# Minibinder substitutions against the G(o) alpha subunit

The target was a segment of guanine nucleotide-binding protein G(o) subunit alpha, part of a heterotrimeric G protein. Its site was an exposed strand edge flanked by helices, where the third strand of an 80-residue minibinder paired through backbone hydrogen bonds. All structures and outcomes here were computed, so experiments might show different binding effects.

Target sequence: MACVCGCTYDISPWNRMHESLMLFDSICNNKFFIDTSIILFLNKKDLFAEKIKKSPLSICFPEYTGPNTYEDAAAYIQAQFESKNRSPNKEIYCHMTCATDTGNIQVVFDAVTDIIIANNLRGCGLY

Starting binder: ESSIKVKILMQQVLESENGVPALVVLLRDSNGKRFLIIIIDDGDDEEELNEYKEEFKEYFRNSEKKPEELVKLFKKIVNR

Folding the sequences together gives this model.
């Protein structure tokens, strides 16, 4: 007995994905953030890599027809989150991060800093 | 001598109704542009998100009170 998909047993590797999408949908489309850039980090990509090995992404997204590899599945998931945004002029930056034993949040800080700098350069007309 | 300065307007650890934890951090740069950072934890590790919250506080230094509407927004999200 070894069901590793998200559809049959009490712990589904993909059950939380749709709840995560709904949570993001609610936040990113709230009117309070209409003029706010969104920087999304999907934490624990090492757990995601394990999920892909055990269960195809099509269990979670039946319309997915791409390869069941980490890289292609991750790109599809990021696109799903980005697609929730209903504001055509709002920028959404999506990253997957690995929260290893190091707990290294520096990748997050570096990405945030780079995005803010890029936005400031655009604001002064360099792009 | 500062380049780009960023202030935390609010940060909060949230959970969806089914227990998906997320950290939200609202930042404002020196030009008034706002950035909302959302970290969604697929591993259900709320303790790690609380550690990130403290690291954000140290990295960006919080200098403003949370607006009342942000508090209401996050309560609404938690209570869906």
């Amino acid at each position: 007995m070894a069901c590793v998909c998200g559809c049959t047993y009490d712990i589904s590797p993909w059950n939380r994905m749709h709840e995560s999408l709904m949570l993001f949908d609610s936040i990113c489309n709230n009117k309070f953030f209409i003029d706010t850039s969104i920087i999304l980090f999907l934490n624990k990509k090492d757990l995601f890599a394990e999920k892909i090995k055990k269960s195809p992404l099509s269990i979670c997204f039946p319309e997915y027809t791409g390869p069941n590899t980490y890289e292609d599945a991750a790109a599809y998931i990021q696109a799903q989150f980005e697609s929730k945004n209903r504001s055509p002029n709002k920028e959404i930056y999506c990253h997957m991060t690995c929260a290893t034993d190091t707990g290294n949040i520096q990748v997050v800080f570096d990405a945030v800093t780079d995005i803010i700098i890029a936005n400031n350069l655009r604001g002064c007309g360099l792009y | 001598e500062s380049s780009i300065k960023v202030k935390i307007l609010m940060q909060q650890v949230l959970e969806s109704e089914n227990g998906v934890p997320a950290l939200v951090v609202l930042l404002r740069d020196s030009n008034g542009k706002r950035f909302l950072i959302i970290i969604i934890d697929d591993g259900d590790d709320e303790e790690e998100l609380n550690e990130y919250k403290e690291e954000f506080k140290e990295y960006f230094r919080n200098s403003e009170k949370k607006p009342e509407e942000l508090v209401k927004l996050f309560k609404k999200i938690v209570n869906r």

## Round 1

R34L + F35Y + I40K + E51F mainly altered the pairing strand, where binder R34 had formed a salt bridge with target D35, and binder I40 had touched target S20, L40 and L42. This binder was a far weaker predicted hit than the running best. Its K40 side chain reached only target S20, and the salt bridge vanished. Placing a charge beside leucines probably contributed.

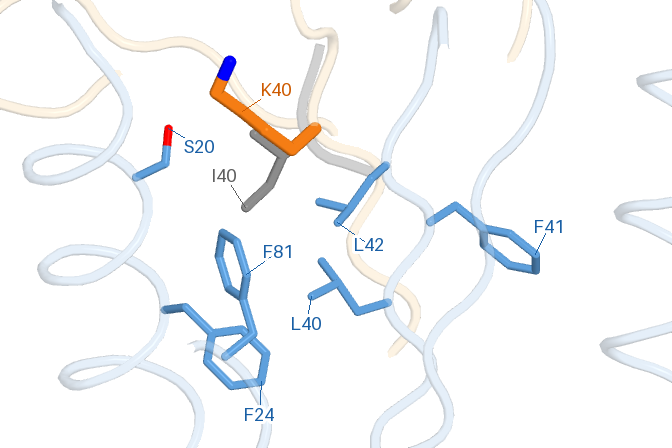
I40K near target S20, L40 and L42, with the old side chain gray, the new one orange and target residues blue. These views use one predicted model apiece and draw its polar contacts as dashes; a bond that most other predictions lack is treated as absent in the text.

## Round 2

D29E + L36F changed an aspartate hydrogen-bonded to target N120 and a leucine resting against target F33. Predicted affinity decreased relative to the running best. Binder E29 kept its bond and F36 added target T36 and I38, but binder R34 lost its pairing with target S37. The ring may have crowded the strand.

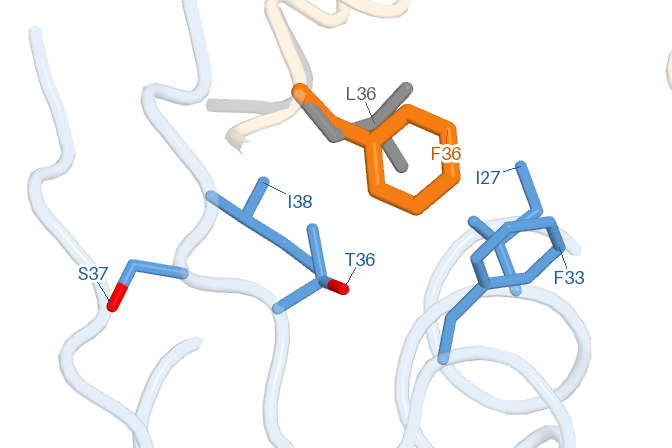
L36F beside target F33, T36 and I38.

## Round 3

I4L + V20I + L36D + Y59W included that same leucine and a tyrosine contacting target F109 and T113. The variant was predicted to bind far less strongly than the running best. The pose shifted and binder W59 found no steady partner. Binder D36 hydrogen-bonded to target T36, but its charge probably suited neighbouring target F33 and I38 poorly.

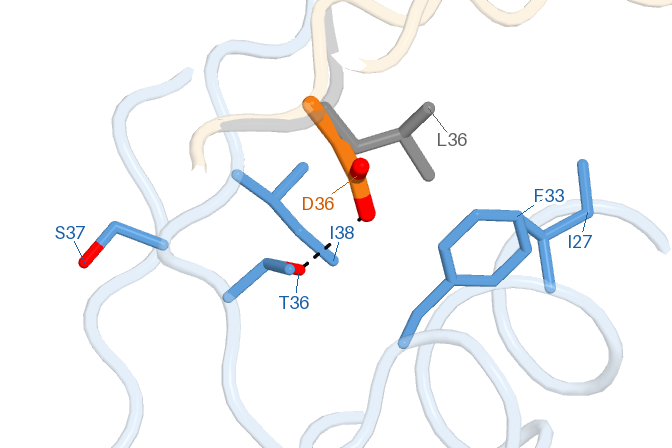
L36D beside target F33, T36 and I38.

## Round 4

Before L36V + G43V + D44A + I77F, binder D44 had formed a salt bridge with target R16, and binder I77 had touched target I27. The mutant's modelled binding was diminished against the running best. Binder V36 still met target F33, but the other new residues made no lasting contact. Lost salt bridges to target R16 and K44 may have mattered.

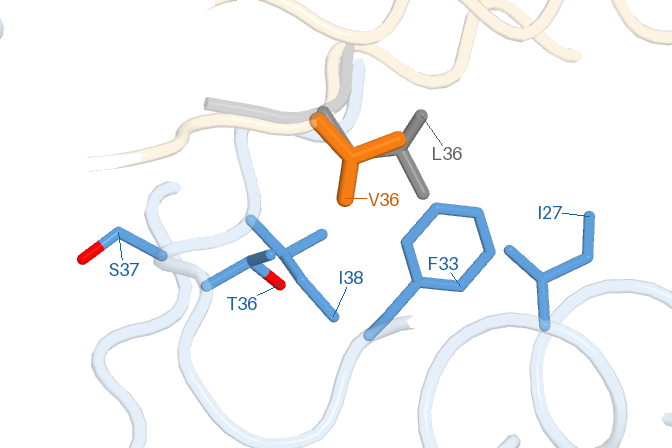
L36V beside target F33 and I38.

## Round 5

L36Y + L73Y replaced leucines that had touched target F33 and grazed target N30, respectively. The computed outcome against the running best was a large loss. Binder Y36 met target F33, T36 and I38, while binder L26 and L70 lost target F33 and F32. As in round 2, a ring may have displaced its neighbours, though neither round isolated it.

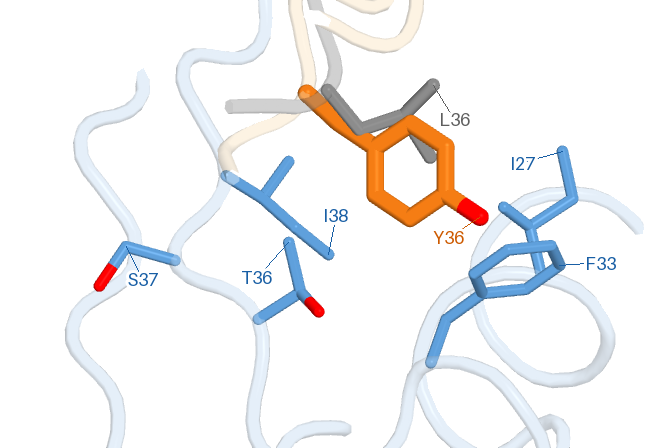
L36Y beside target F33, T36 and I38.

## Round 6

Before E17R + L26H + I38R + E55L, binder I38 had nestled among target F24, I27, I38 and L40, and binder L26 against target F33. Introducing the set lowered predicted affinity below the running best. Binder R38 kept its backbone pairing but lost target F24 and I38, and binder H26 made only faint contact. This hydrophobic patch probably disfavored polar replacements.

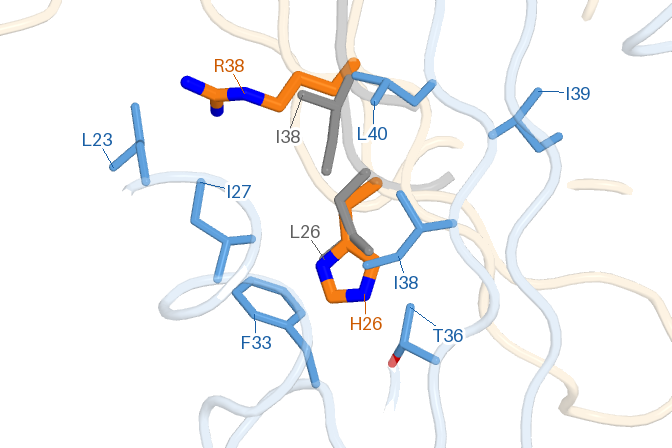
I38R and L26H near target I27, F33, I38 and L40.

## Round 7

E15K + F74L changed residues in the binder's first strand and second helix, neither in steady contact with the target. This binder was a stronger predicted hit and became the running best. The pose shifted: binder L74 settled against target F41 and V108, binder L14 reached target I27, and binder K15 brushed target L23. Leucine may have let the helix seat where a rigid ring could not, although the charge reversal could also have contributed.

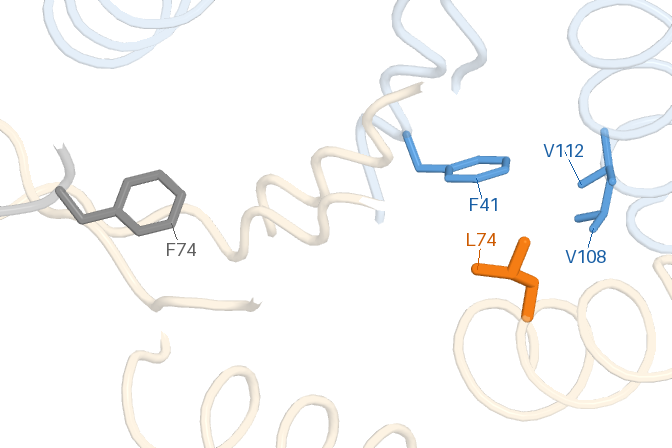
F74L near target F41, V108 and V112, with the old binder laid onto the new pose.

## Round 8

Before E17A + K33F + I37M + D41S, binder I37 had touched target I39 and F41, and binder D41 had hydrogen-bonded to target N43. Predicted affinity decreased from the new running best. The pose moved, binder M37 retained only target F41, and binder S41 lacked the hydrogen bond. A branched isoleucine may have fitted the strand better than flexible methionine.

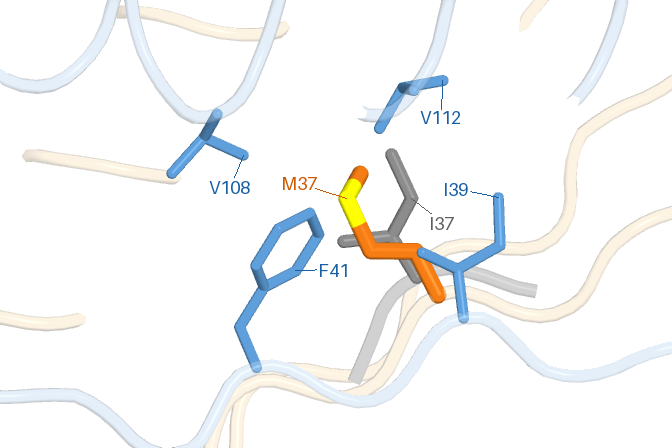
I37M near target I39 and F41.

## Round 9

R34E + V78I replaced an arginine hydrogen-bonded to target F32 and T36 and a valine touching target F41, T97 and N104. The variant was predicted to bind about as strongly as the running best. Binder E34 kept only a backbone bond to target N119, and binder I78 met only target T97. The lost contacts apparently counted for little.

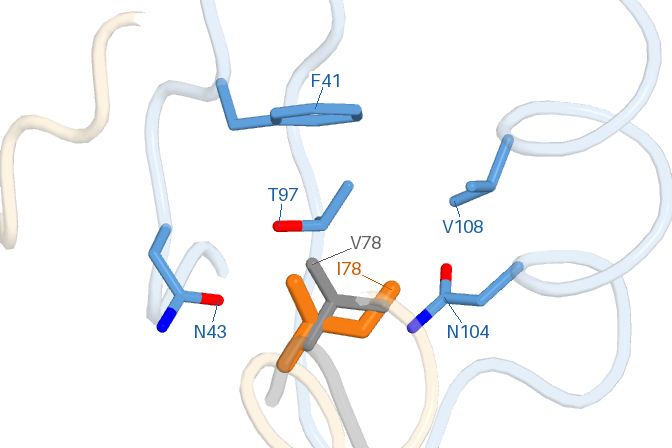
V78I near target F41, T97 and N104.

## Round 10

L36G + E48D removed a side chain lying against target F33, T36 and I38 and shortened the salt-bridge partner of target K44. The mutant's modelled binding was roughly preserved, leaving the running best unchanged. The bridge disappeared, but binder G36 kept its backbone pairing and binder V24 reached target I27 and F33, perhaps compensating. In this pose, the leucine seemed dispensable.

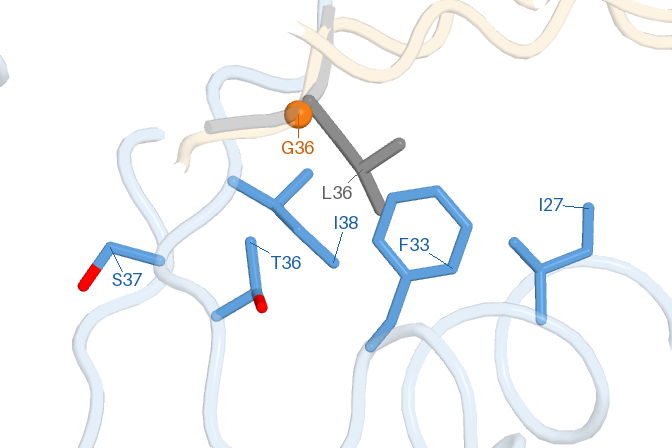
L36G near target I27, F33 and I38.

## Round 11

Before V20Y + K33Y + D41Y + Y52H, binder V20 had touched target R16, E19 and S20, and binder K33 target N119. The predicted outcome against the running best was a wash. Binder Y33 added target N120 and G123, while binder Y20 lost target S20 and binder Y41 lost target K44. Peripheral gains and losses may have cancelled.

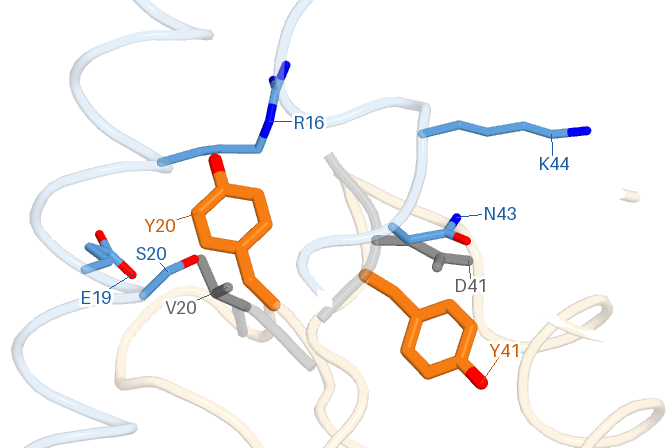
V20Y and D41Y near target R16, E19, N43 and K44.

## Round 12

I4G + L74F removed an isoleucine touching target I116 and N120 and reverted the leucine on target F41 and V108. Introducing the pair lowered predicted affinity below the running best. The pose shifted, binder G4 lost contact, and binder F74 met target F33 instead. This supported a role for leucine, although losing the isoleucine could also explain it.

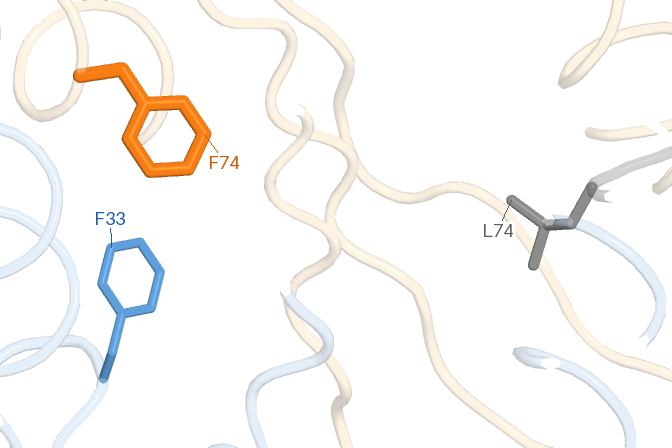
L74F near target F33, with the old binder laid onto the new pose.

## Round 13

Before L14M + D29G + I39D + I77L, binder I39 had leaned on target F41, and binder D29 had hydrogen-bonded to target N120. This binder was a far weaker predicted hit than the running best. In a shifted pose, binder D39 lay against target F41, and binder positions 29 and 31 lost their bonds to target N120. A carboxylate against an aromatic ring was probably costly.

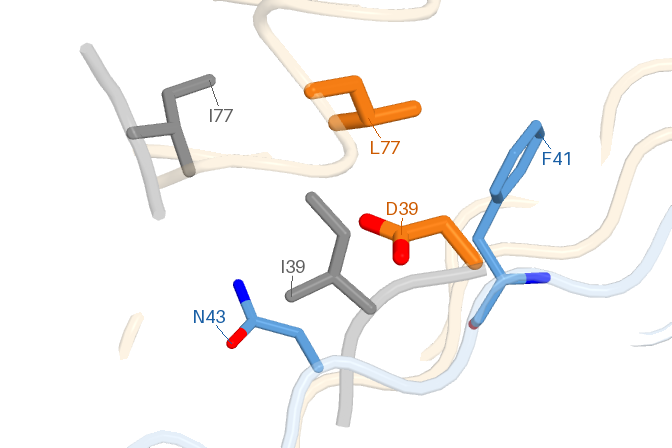
I39D and I77L near target F41 and N43.

## Round 14

D41T + D42E changed the end of the pairing strand, where binder D41 had bonded to target N43 and binder D42 had formed a salt bridge with target K51. Predicted affinity stayed near that of the running best, which was retained. Binder T41 made only glancing contact, but E42 kept the bridge and backbone pairing, suggesting that either acid served.

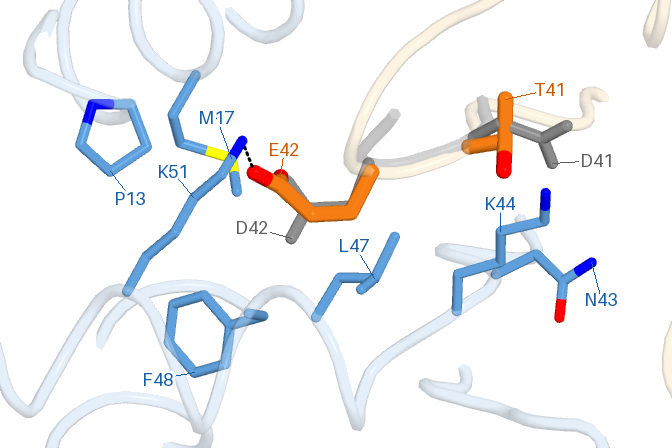
D42E and D41T near target N43, K44, L47 and K51.

## Round 15

V20Y + V78M replaced valines touching target R16, E19 and S20, and target F41, T97 and N104, respectively. The variant was expected to bind about as strongly as the running best and was not kept. Binder M78 gained target N43 and V108, while binder D44 lost its salt bridge to target R16, possibly offsetting any benefit.

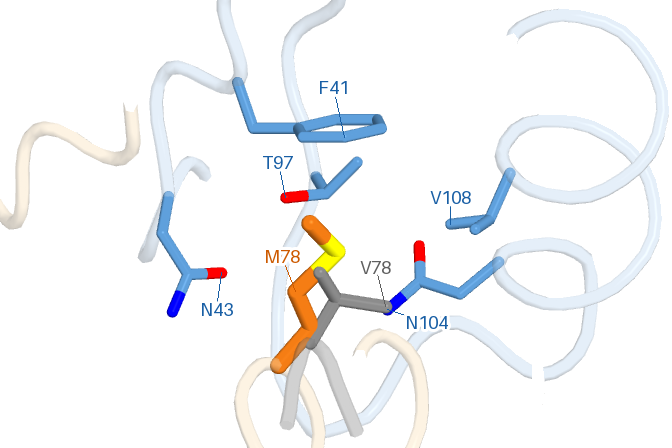
V78M near target F41, N43, T97 and V108.

## Round 16

N18K + V71I + K75V + V78L changed a loop residue bonded to target R16 and E19, plus second-helix residues facing target F41, T97 and the helix from N104 to V112. The predicted outcome was a gain, making this the running best. Binder I71 retained target V108, F109 and V112, and binder V75 added target V108. Binder L78 added target N43 and a backbone bond with target A99, while binder K18 lost the asparagine's hydrogen bonds. A better hydrophobic fit along the helix was plausible, though no substitution was isolated.

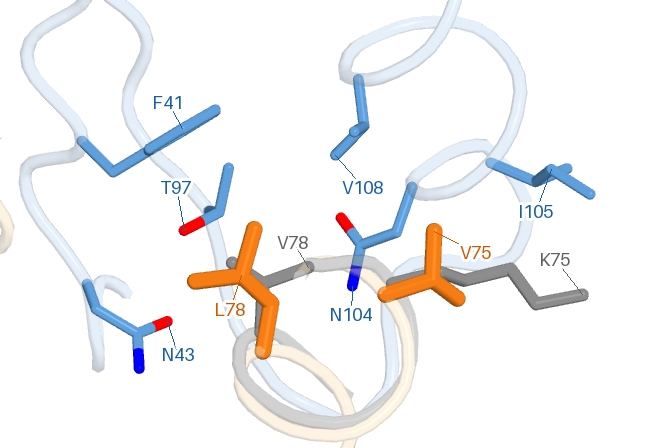
V78L and K75V near target F41, T97, I105 and V108.

## Round 17

Before K33R + I40M + D41T + D42E, binder I40 had touched target S20, L40 and L42, and binder K33 target N119. The mutant's modelled binding was roughly preserved, and the running best stood. Binder M40 additionally reached target L23, F24 and F81, and binder R33 bonded to the backbone of target G123. The contacts did not explain why no gain followed.

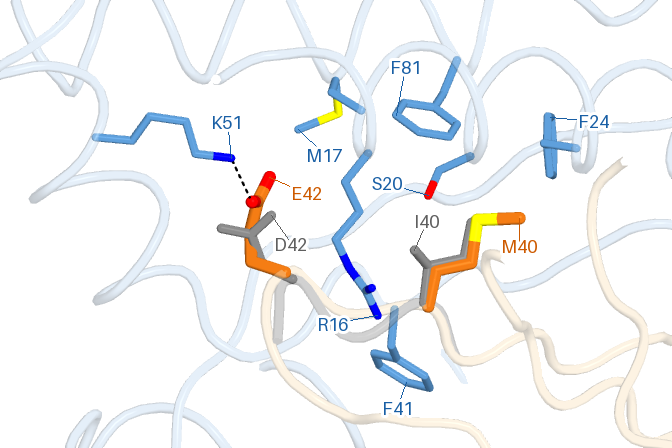
I40M and D42E near target S20, F24, K51 and F81.

## The overall best

The best design came from round 16 and carried E15K + N18K + V71I + F74L + K75V + V78L. Its interface was confidently modelled, and its predicted binding was far better than the starting binder's.

Final binder: ESSIKVKILMQQVLKSEKGVPALVVLLRDSNGKRFLIIIIDDGDDEEELNEYKEEFKEYFRNSEKKPEELIKLLVKILNR

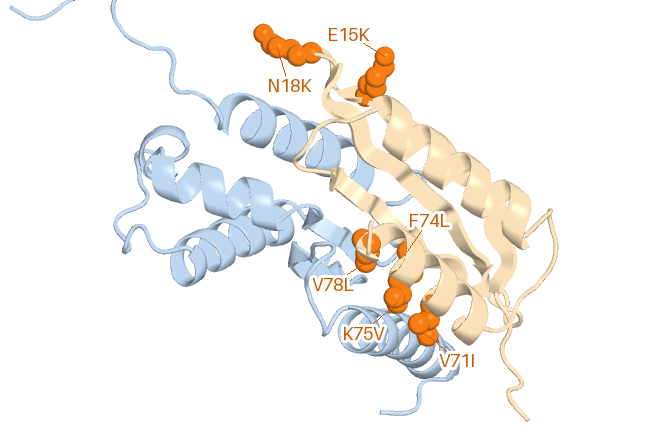
The final complex, with the target pale blue, the binder pale orange and side chains differing from the start as orange spheres.

## What the predictions favored

The predictions favored a binder strand paired with target S37 through N43, with hydrophobic side chains at binder positions 37 to 40 covering target F24, I27 and I38 through L42. They also favored aliphatic residues on the binder's second helix, I71, L74, V75 and L78, against target F41 and the surface around target V108. At the rim, the best design kept binder acids at 42, 44 and 48 opposite target K51, R16 and K44, and hydrogen bonds from binder D29 and N31 to target N120.

Since substitutions always came in groups, the choices to avoid remained inferences: charges at binder positions 38 to 40, phenylalanine at 74, and aromatic rings or aspartate at 36, where glycine was tolerated in the later pose.